# Designing a minibinder for a cupin domain

The surface this binder covers is a set of β-strands and their flanking loops, rich in acidic side chains, with a few nonpolar spots among them. It belongs to an (S)-ureidoglycine aminohydrolase cupin domain-containing protein from Actinomycetes. All structures and binding effects here are computed; none has been measured.

Target: MRQRLYVPDVTAGELAQSCPPGTSVVQGEPTAAYTEFGGDGDGDAVADDGLDIGLWEMTPGIVTDVEQDECFLVVAGEGSVTFEDGTTLALRPGTLVQLHEGERTTWTVIRTLRKVYVAGRIAH

Starting binder: QSLRELAYEMLSEIVKELKQEPFPKNPVEFYKKVKRIRAERGLNVDLVSFKIMRRYYKIFKRLLKKGLTLDEILEYIKNQ

Backbone model:
């Protein structure tokens, strides 16, 4: 069954599942949650095209993480993400970022940050 | 050693324990089991994150529903 509409407003409502905010908490007591679309109720099932689509959010704090292949659009909040090479990207509504599997990152969240993400094998 | 090779090695160890108990009911439980096993065994790489383990969890769930054994799923992952 093909799903056309996931949600009418990505910024509205609470996300379904609590999750670890990252691999390690550097500062604060951040919490995180996500909702992944397209499941059949048997867990977070992968859609036929192999892409995972969902929403993620994290409350203020600093965490480290190891990334998957992913493209994300920030839809609420404020923060930054820093990569191993020292590059730091400011995050605010409208920011669009591509992540590559295995990248080690540090996320600094100032105001609860929500992103729409598409994860899986992304060309280029 | 690539991140995928490290994940495969870790998943191989987890499968041994998973054969003895029900498959985890959600990705958070799967991730917690992964972290516990790593800690108990003193494994020296802690680069696998929740989002990576969630993706592997979904592969296991999908292929288990198709009738593959845990060992067959490991072989699939190895050959990706």
């Amino acid at each position: 069954m093909r799903q056309r509409l996931y949600v009418p407003d990505v910024t509205a409502g609470e996300l379904a599942q609590s999750c670890p905010p990252g691999t390690s908490v550097v500062q604060g007591e951040p919490t995180a949650a996500y909702t992944e679309f397209g499941g059949d109720g048997d867990g977070d099932a992968v859609a036929d095209d192999g892409l995972d689509i969902g929403l993620w959010e994290m409350t203020p704090g600093i965490v480290t993480d190891v990334e998957q292949d992913e493209c994300f659009l920030v839809v609420a909040g404020e923060g930054s993400v820093t990569f191993e090479d020292g590059t730091t990207l400011a995050l605010r509504p409208g920011t669009l970022v591509q992540l590559h599997e295995g990248e080690r990152t540090t996320w600094t969240v100032i105001r609860t940050l929500r992103k729409v993400y598409v994860a899986g094998r992304i060309a280029h | 050693q690539s991140l995928r090779e490290l994940a495969y090695e870790m998943l191989s160890e987890i499968v041994k324990e998973l054969k003895q108990e029900p498959f985890p009911k959600n990705p958070v439980e799967f991730y917690k089991k992964v972290k516990r096993i790593r800690a108990e065994r003193g494994l020296n790489v802690d680069l696998v994150s929740f989002k990576i383990m969630r993706r592997y969890y979904k592969i296991f769930k999908r292929l288990l529903k198709k009738g593959l054994t845990l060992d067959e799923i490991l072989e699939y992952i190895k050959n990706q």

The 80-residue binder has four helices. Helix 3 does most of the touching: Phe50 rests against the target's Cys19, Pro20 and Tyr34, while Lys51, Arg54, Arg55 and Lys58 pair with target carboxylates. Each round makes substitutions in the parent, the best binder so far, and is judged against it.

## Round 1: Ala7Lys, Phe23Met

With Ala7Lys and Phe23Met, predicted binding comes out stronger than the parent's. In helix 1, Ala7 has no lasting contact, but lysine reaches the target's Glu101 and forms a salt bridge. Loop position 23 makes no steady contact either way, so the bridge is the likelier cause. Both substitutions carry forward.

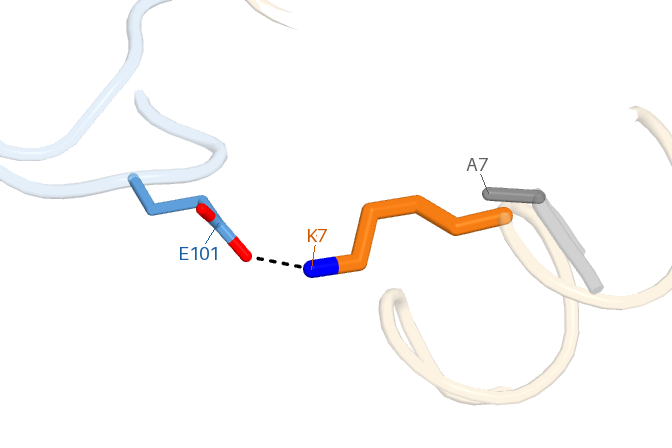
Ala7Lys beside Glu101, with the old side chain gray, the new one orange and target residues blue. Dashes in these pictures mark polar contacts in a single prediction; the discussion ignores those that don't recur across predictions.

## Round 2: Arg54Leu, Arg55Thr, Lys58Ala, Tyr76Trp

With these substitutions, modelled binding weakens. Positions 54, 55 and 58 give up their salt bridges to the target's Glu36 and Asp52, and the binder shifts. Leu54 leans on the target's Tyr117 and Thr55 hydrogen-bonds to its Gln68, apparently poor compensation. Trp76, in helix 4, only grazes the target.

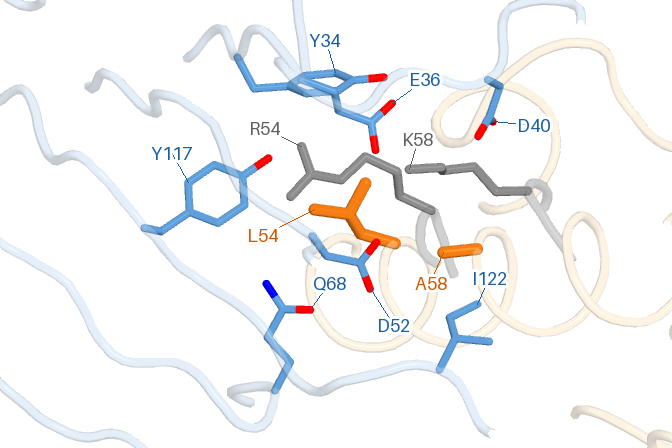
Arg54Leu and Lys58Ala near the target's Tyr34, Glu36, Asp52 and Tyr117.

## Round 3: Lys51Ile, Ile52Thr, Arg55Asn, Lys58Val

In this variant, the predicted interaction is greatly weakened. Ile51 cannot replace lysine's bridges to the target's Asp65 and Glu67, Thr52 loses touch with its Gln68, and Asn55 and Val58 abandon its Asp52. The binder moves, plausibly because neutral side chains leave so much negative charge unpaired.

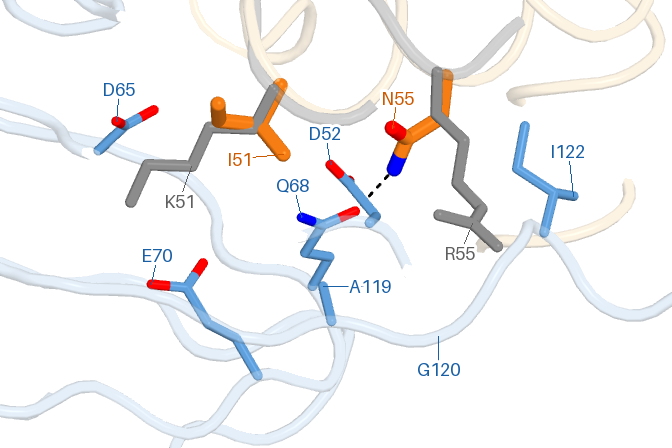
Lys51Ile and Arg55Asn near the target's Asp52, Asp65 and Gln68.

## Round 4: Arg41Asn, Arg62Lys

For this variant, we'd expect binding on par with the parent's. Position 41, in helix 2, has no steady partner before or after. Arg62, late in helix 3, bridges to the target's Asp48, which lysine merely brushes, so that bridge seems dispensable. The parent stays.

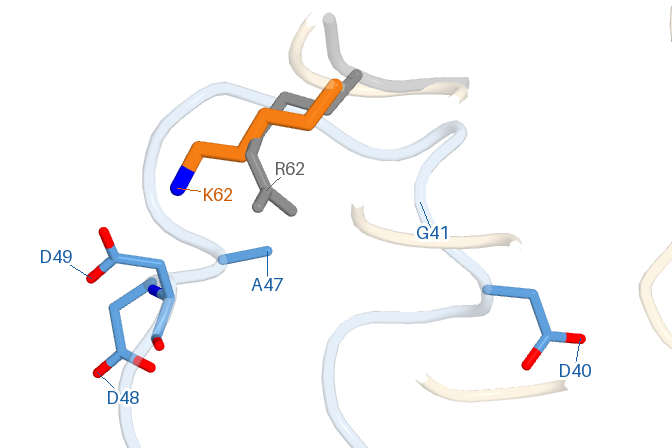
Arg62Lys beside the target's Ala47, Asp48 and Asp49.

## Round 5: Tyr31Leu, Phe50Ile

Tyr31Leu and Phe50Ile sharply weaken predicted binding. Leu31, in helix 2, still meets the target's Pro20. Ile50 keeps the target's Cys19 but loses Pro20 and Tyr34. A broad, flat ring probably spans this patch better than a branched chain, though either substitution could contribute.

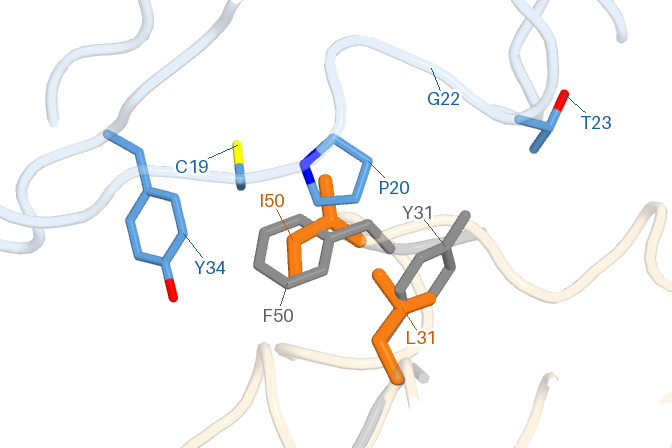
Phe50Ile and Tyr31Leu against the target's Cys19, Pro20 and Tyr34.

## Round 6: Leu47Pro, Lys58Leu

Here's the deal with this variant: it is predicted to bind much worse. Leu58 touches the target's Glu36 but cannot form lysine's bridges to it and Asp52. Proline removes Leu47's faint contacts and may also distort the loop leading into helix 3.

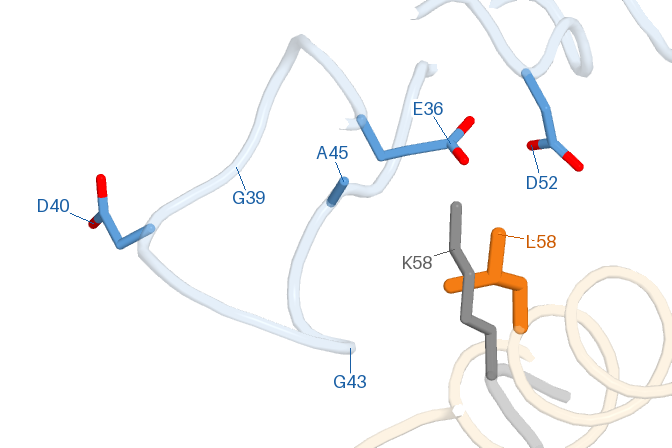
Lys58Leu near the target's Glu36, Asp40 and Asp52.

## Round 7: Arg55Phe, Arg62His

With Arg55Phe and Arg62His, computed binding comes out weaker. Phe55 trades a bridge to the target's Asp52 for packing against its Ile122, and His62 lets go of its Asp48. The binder's Lys51 and Arg54 also lose bridges. Since the Asp48 pairing seemed expendable in round 4, position 55 is the stronger suspect.

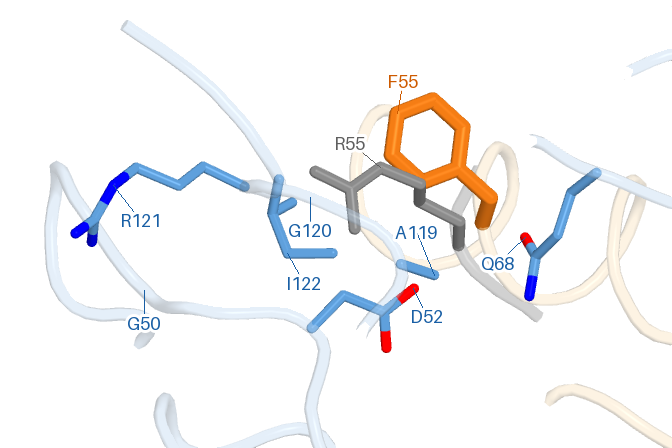
Arg55Phe among the target's Asp52, Ala119 and Ile122.

## Round 8: Asp46Ala, Ile52Thr

With Asp46Ala and Ile52Thr, predicted binding weakens. Asp46, in the loop before helix 3, hydrogen-bonds to the target's Ser24, which alanine's methyl group cannot do. The smaller Thr52 again loses the target's Gln68. Either loss could matter.

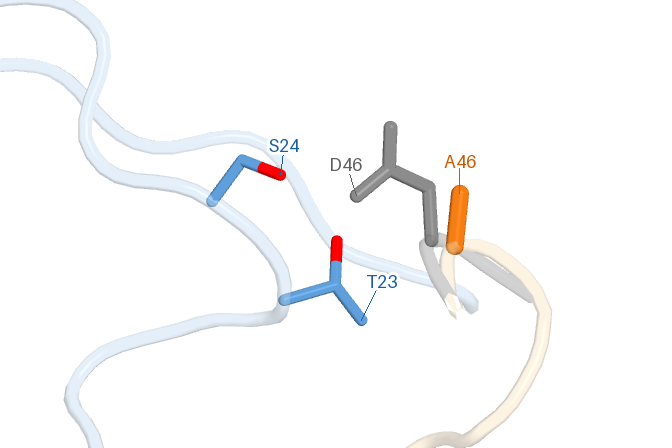
Asp46Ala beside the target's Thr23 and Ser24.

## Round 9: Ile52Lys, Arg54Tyr, Arg62Lys, Tyr76Leu

In this variant, the modelled interaction is much weakened. Tyr54 lies against the target's Tyr34 and Glu36 without arginine's salt bridge or its hydrogen bond to Tyr117. Lys52 bridges to the target's Glu101, but the binder's Lys7 loses that same partner, suggesting competition. Lys62 and Leu76 make no steady contact.

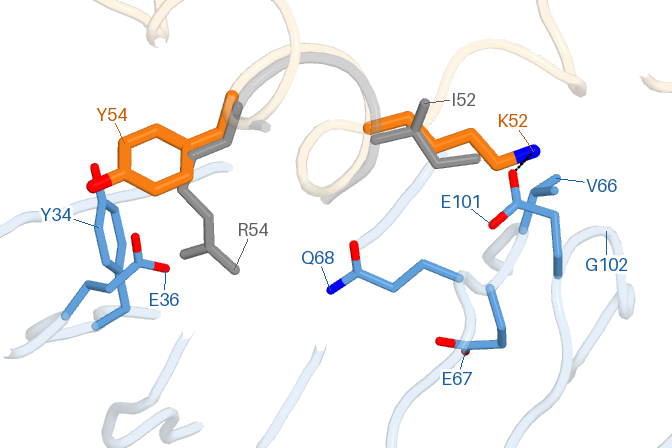
Arg54Tyr and Ile52Lys near the target's Tyr34, Glu36 and Glu101.

## Round 10: Asp46His, Lys58Arg

For this variant, we'd expect weaker binding than the parent's. His46 preserves the hydrogen bond to the target's Ser24, though not the negative charge. Arg58 still bridges to the target's Glu36 but no longer to Asp52. Charge alone may not suffice here: lysine's compact tip seems to fit between the acids better.

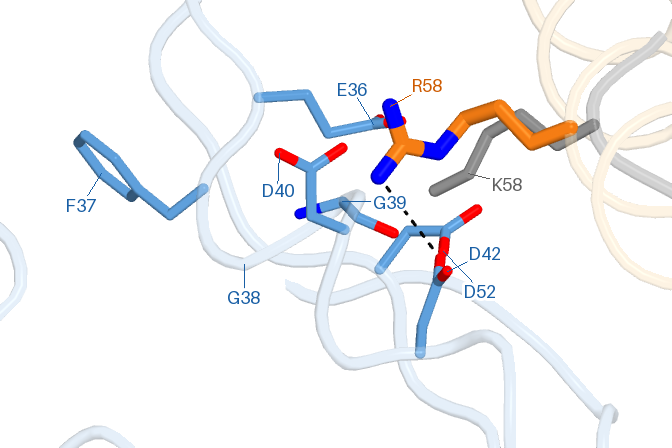
Lys58Arg near the target's Glu36, Gly39 and Asp52.

## Round 11: Lys51Ile, Lys58Leu, Lys61Leu, Tyr76Arg

These substitutions severely weaken predicted binding. The binder has no reliable placement, so its new contacts cannot be read. Losing the salt bridges of Lys51 and Lys58 is a plausible cause, as positions 61 and 76 have no steady partners in the parent.

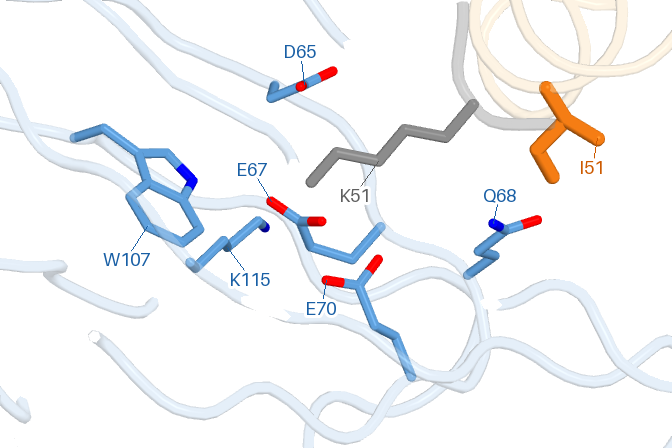
Lys51Ile near the target's Asp65, Glu67 and Lys115.

## Round 12: Leu3Arg, Tyr31Thr, Asp46Leu, Arg55Asn

This variant is predicted to bind far worse. In helix 1, position 3 moves from the target's Glu101 to Gly102, gaining no salt bridge. Thr31 falls short of the target's Pro20, Leu46 cannot hydrogen-bond to its Ser24, and Asn55 only skims its Asp52. The losses are too scattered to blame on one substitution.

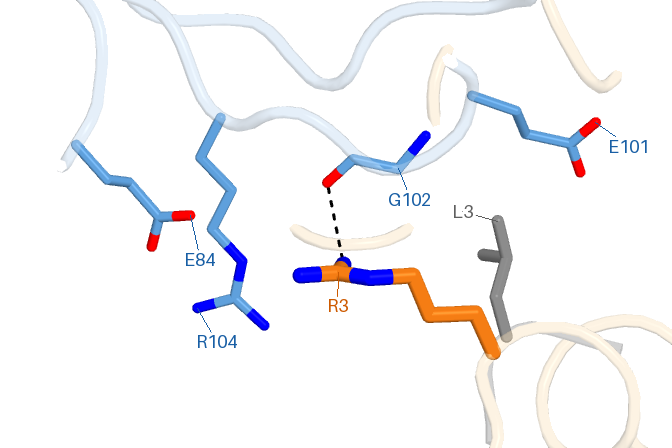
Leu3Arg near the target's Glu101, Gly102 and Arg104.

## Round 13: Pro27Tyr, Lys51Glu, Arg54Lys, Arg55Lys

With these substitutions, predicted binding comes out far weaker. The binder shifts, and Glu51 brings negative charge where lysine paired with the target's Asp65 and Glu67, a likely source of repulsion. Lys54 keeps the target's Glu36 and Tyr117, while Lys55 leaves Asp52 for Glu101. Tyr27, in helix 2, gains contacts with the target's Tyr34 and Glu36, evidently not enough.

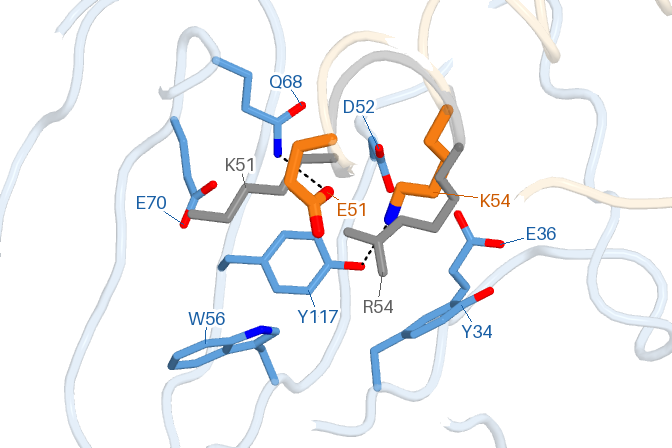
Lys51Glu and Arg54Lys near the target's Glu36, Gln68 and Tyr117.

## Round 14: Val45Leu, Arg62Lys, Lys66Glu, Asp71Glu

With these substitutions, predicted binding improves. The binder repositions: Lys62 rests on the target's Val46 and Ile122 instead of bridging to Asp48, and Glu66, in helix 3, edges up to its His124. The binder's Asp46 gains a bridge to the target's Arg104. Leu45 in the loop and Glu71 in helix 4 have no steady partners. The new fit may explain the gain, but no single substitution earns the credit. All four carry forward.

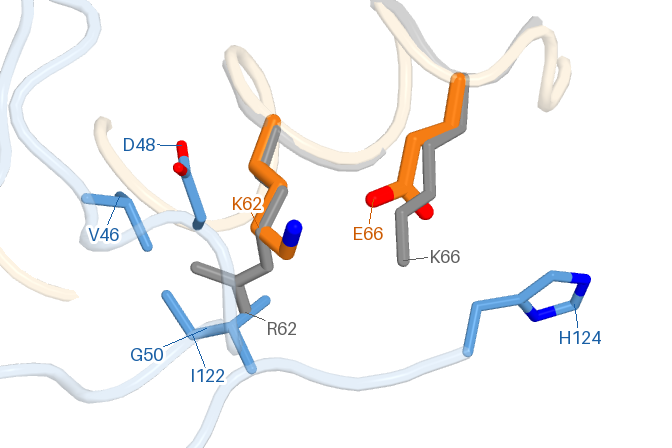
Arg62Lys and Lys66Glu near the target's Val46, Ile122 and His124, with the old binder laid onto the new pose.

## Round 15: Lys16Glu, Lys78Leu

In this variant, the modelled interaction is strengthened. Neither position, in helices 1 and 4, has a steady target contact before or after. Elsewhere, the binder's Lys7, Arg54 and Arg55 add packing against the target's Glu101, Tyr117 and Ala119, respectively. The contacts don't reveal how these distant substitutions help. Both join the parent.

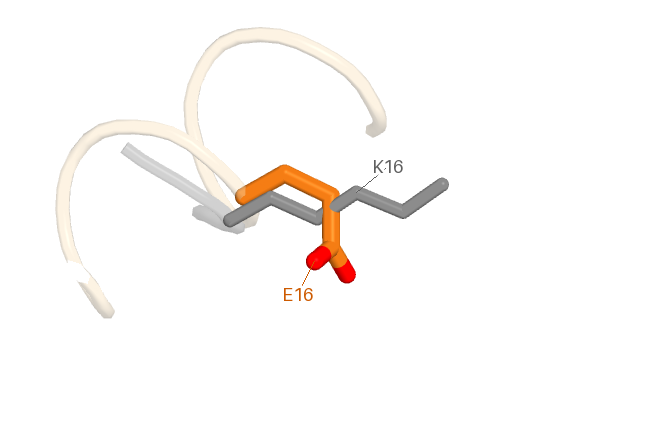
Lys16Glu, with no target residue close enough to draw.

## Round 16: Val28Leu, Asp46Val, Arg55Asn, Leu63Ser

For this variant, we'd expect weaker binding. Leu28, in helix 2, reaches the target's Pro20, but Val46 forfeits the bridge to its Arg104 and Asn55 the bridge to its Asp52. Ser63, in helix 3, drops leucine's packing against the target's Ile122 and His124. These losses appear to outweigh the added contact.

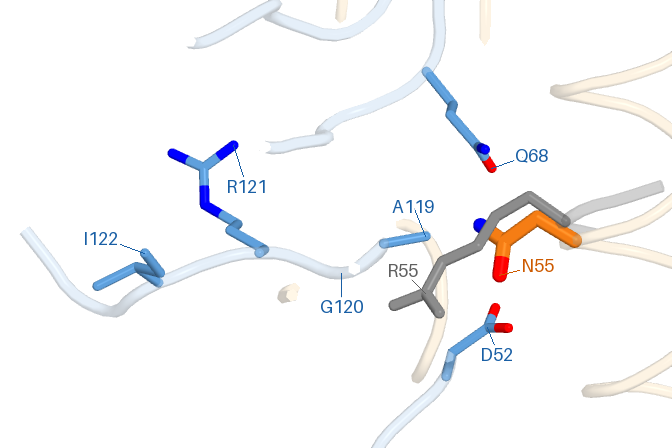
Arg55Asn near the target's Asp52, Gln68 and Ala119.

## Round 17: Tyr31Ser, Arg54Phe

Tyr31Ser and Arg54Phe weaken predicted binding. The small Ser31 no longer reaches the target's Pro20. Phe54 retains packing against the target's Tyr34 but cannot bridge to Glu36 and Asp52, so it reproduces only the nonpolar part of arginine's role.

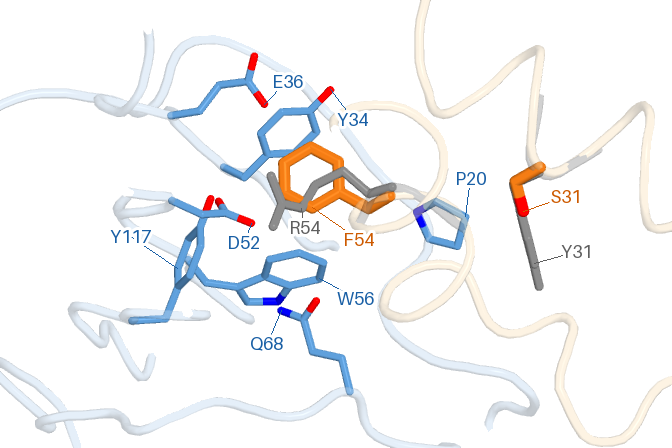
Arg54Phe and Tyr31Ser near the target's Pro20, Tyr34, Glu36 and Asp52.

## The final design

The best design is the round 15 variant, carrying Ala7Lys, Lys16Glu, Phe23Met, Val45Leu, Arg62Lys, Lys66Glu, Asp71Glu and Lys78Leu. It is predicted to bind far better than the starting binder, with a confidently modelled interface.

Final binder: QSLRELKYEMLSEIVEELKQEPMPKNPVEFYKKVKRIRAERGLNLDLVSFKIMRRYYKIFKKLLKEGLTLEEILEYILNQ

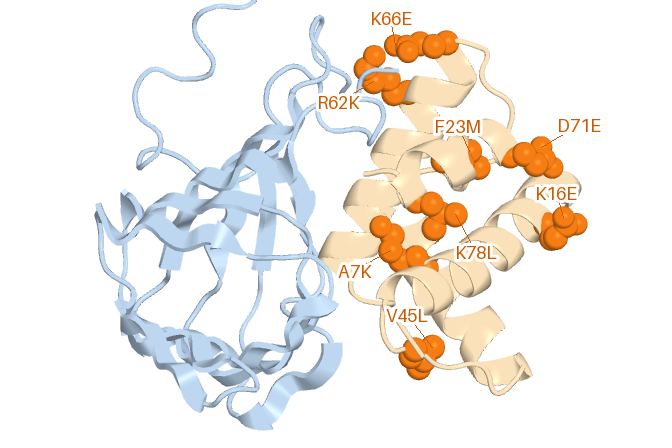
The final complex, with the target pale blue, the binder pale orange and side chains that differ from the start as orange spheres.

## What this target wants

The predictions favor a positively charged face on the binder's helix 3: Lys51 for the target's Asp65 and Glu67, Arg54 and Lys58 for its Glu36 and Asp52, and Arg55 for its Asp52. Beyond that helix, they favor Lys7 opposite the target's Glu101 and an acidic Asp46 opposite its Arg104.

Packing completes the modelled interface. The binder's aromatic Tyr31 and Phe50 cover the patch around the target's Pro20, Ile52 lies along its Val66 to Gln68, and Ile59, Lys62 and Leu63 gather around its Ile122.

Because substitutions always came in groups, each assignment is an inference. Still, the predictions argue against neutralizing or reversing the central charges, shrinking the aromatics, or assuming that lysine and arginine are interchangeable. On this acidic surface, extra packing is not predicted to make up for losing the central salt bridges.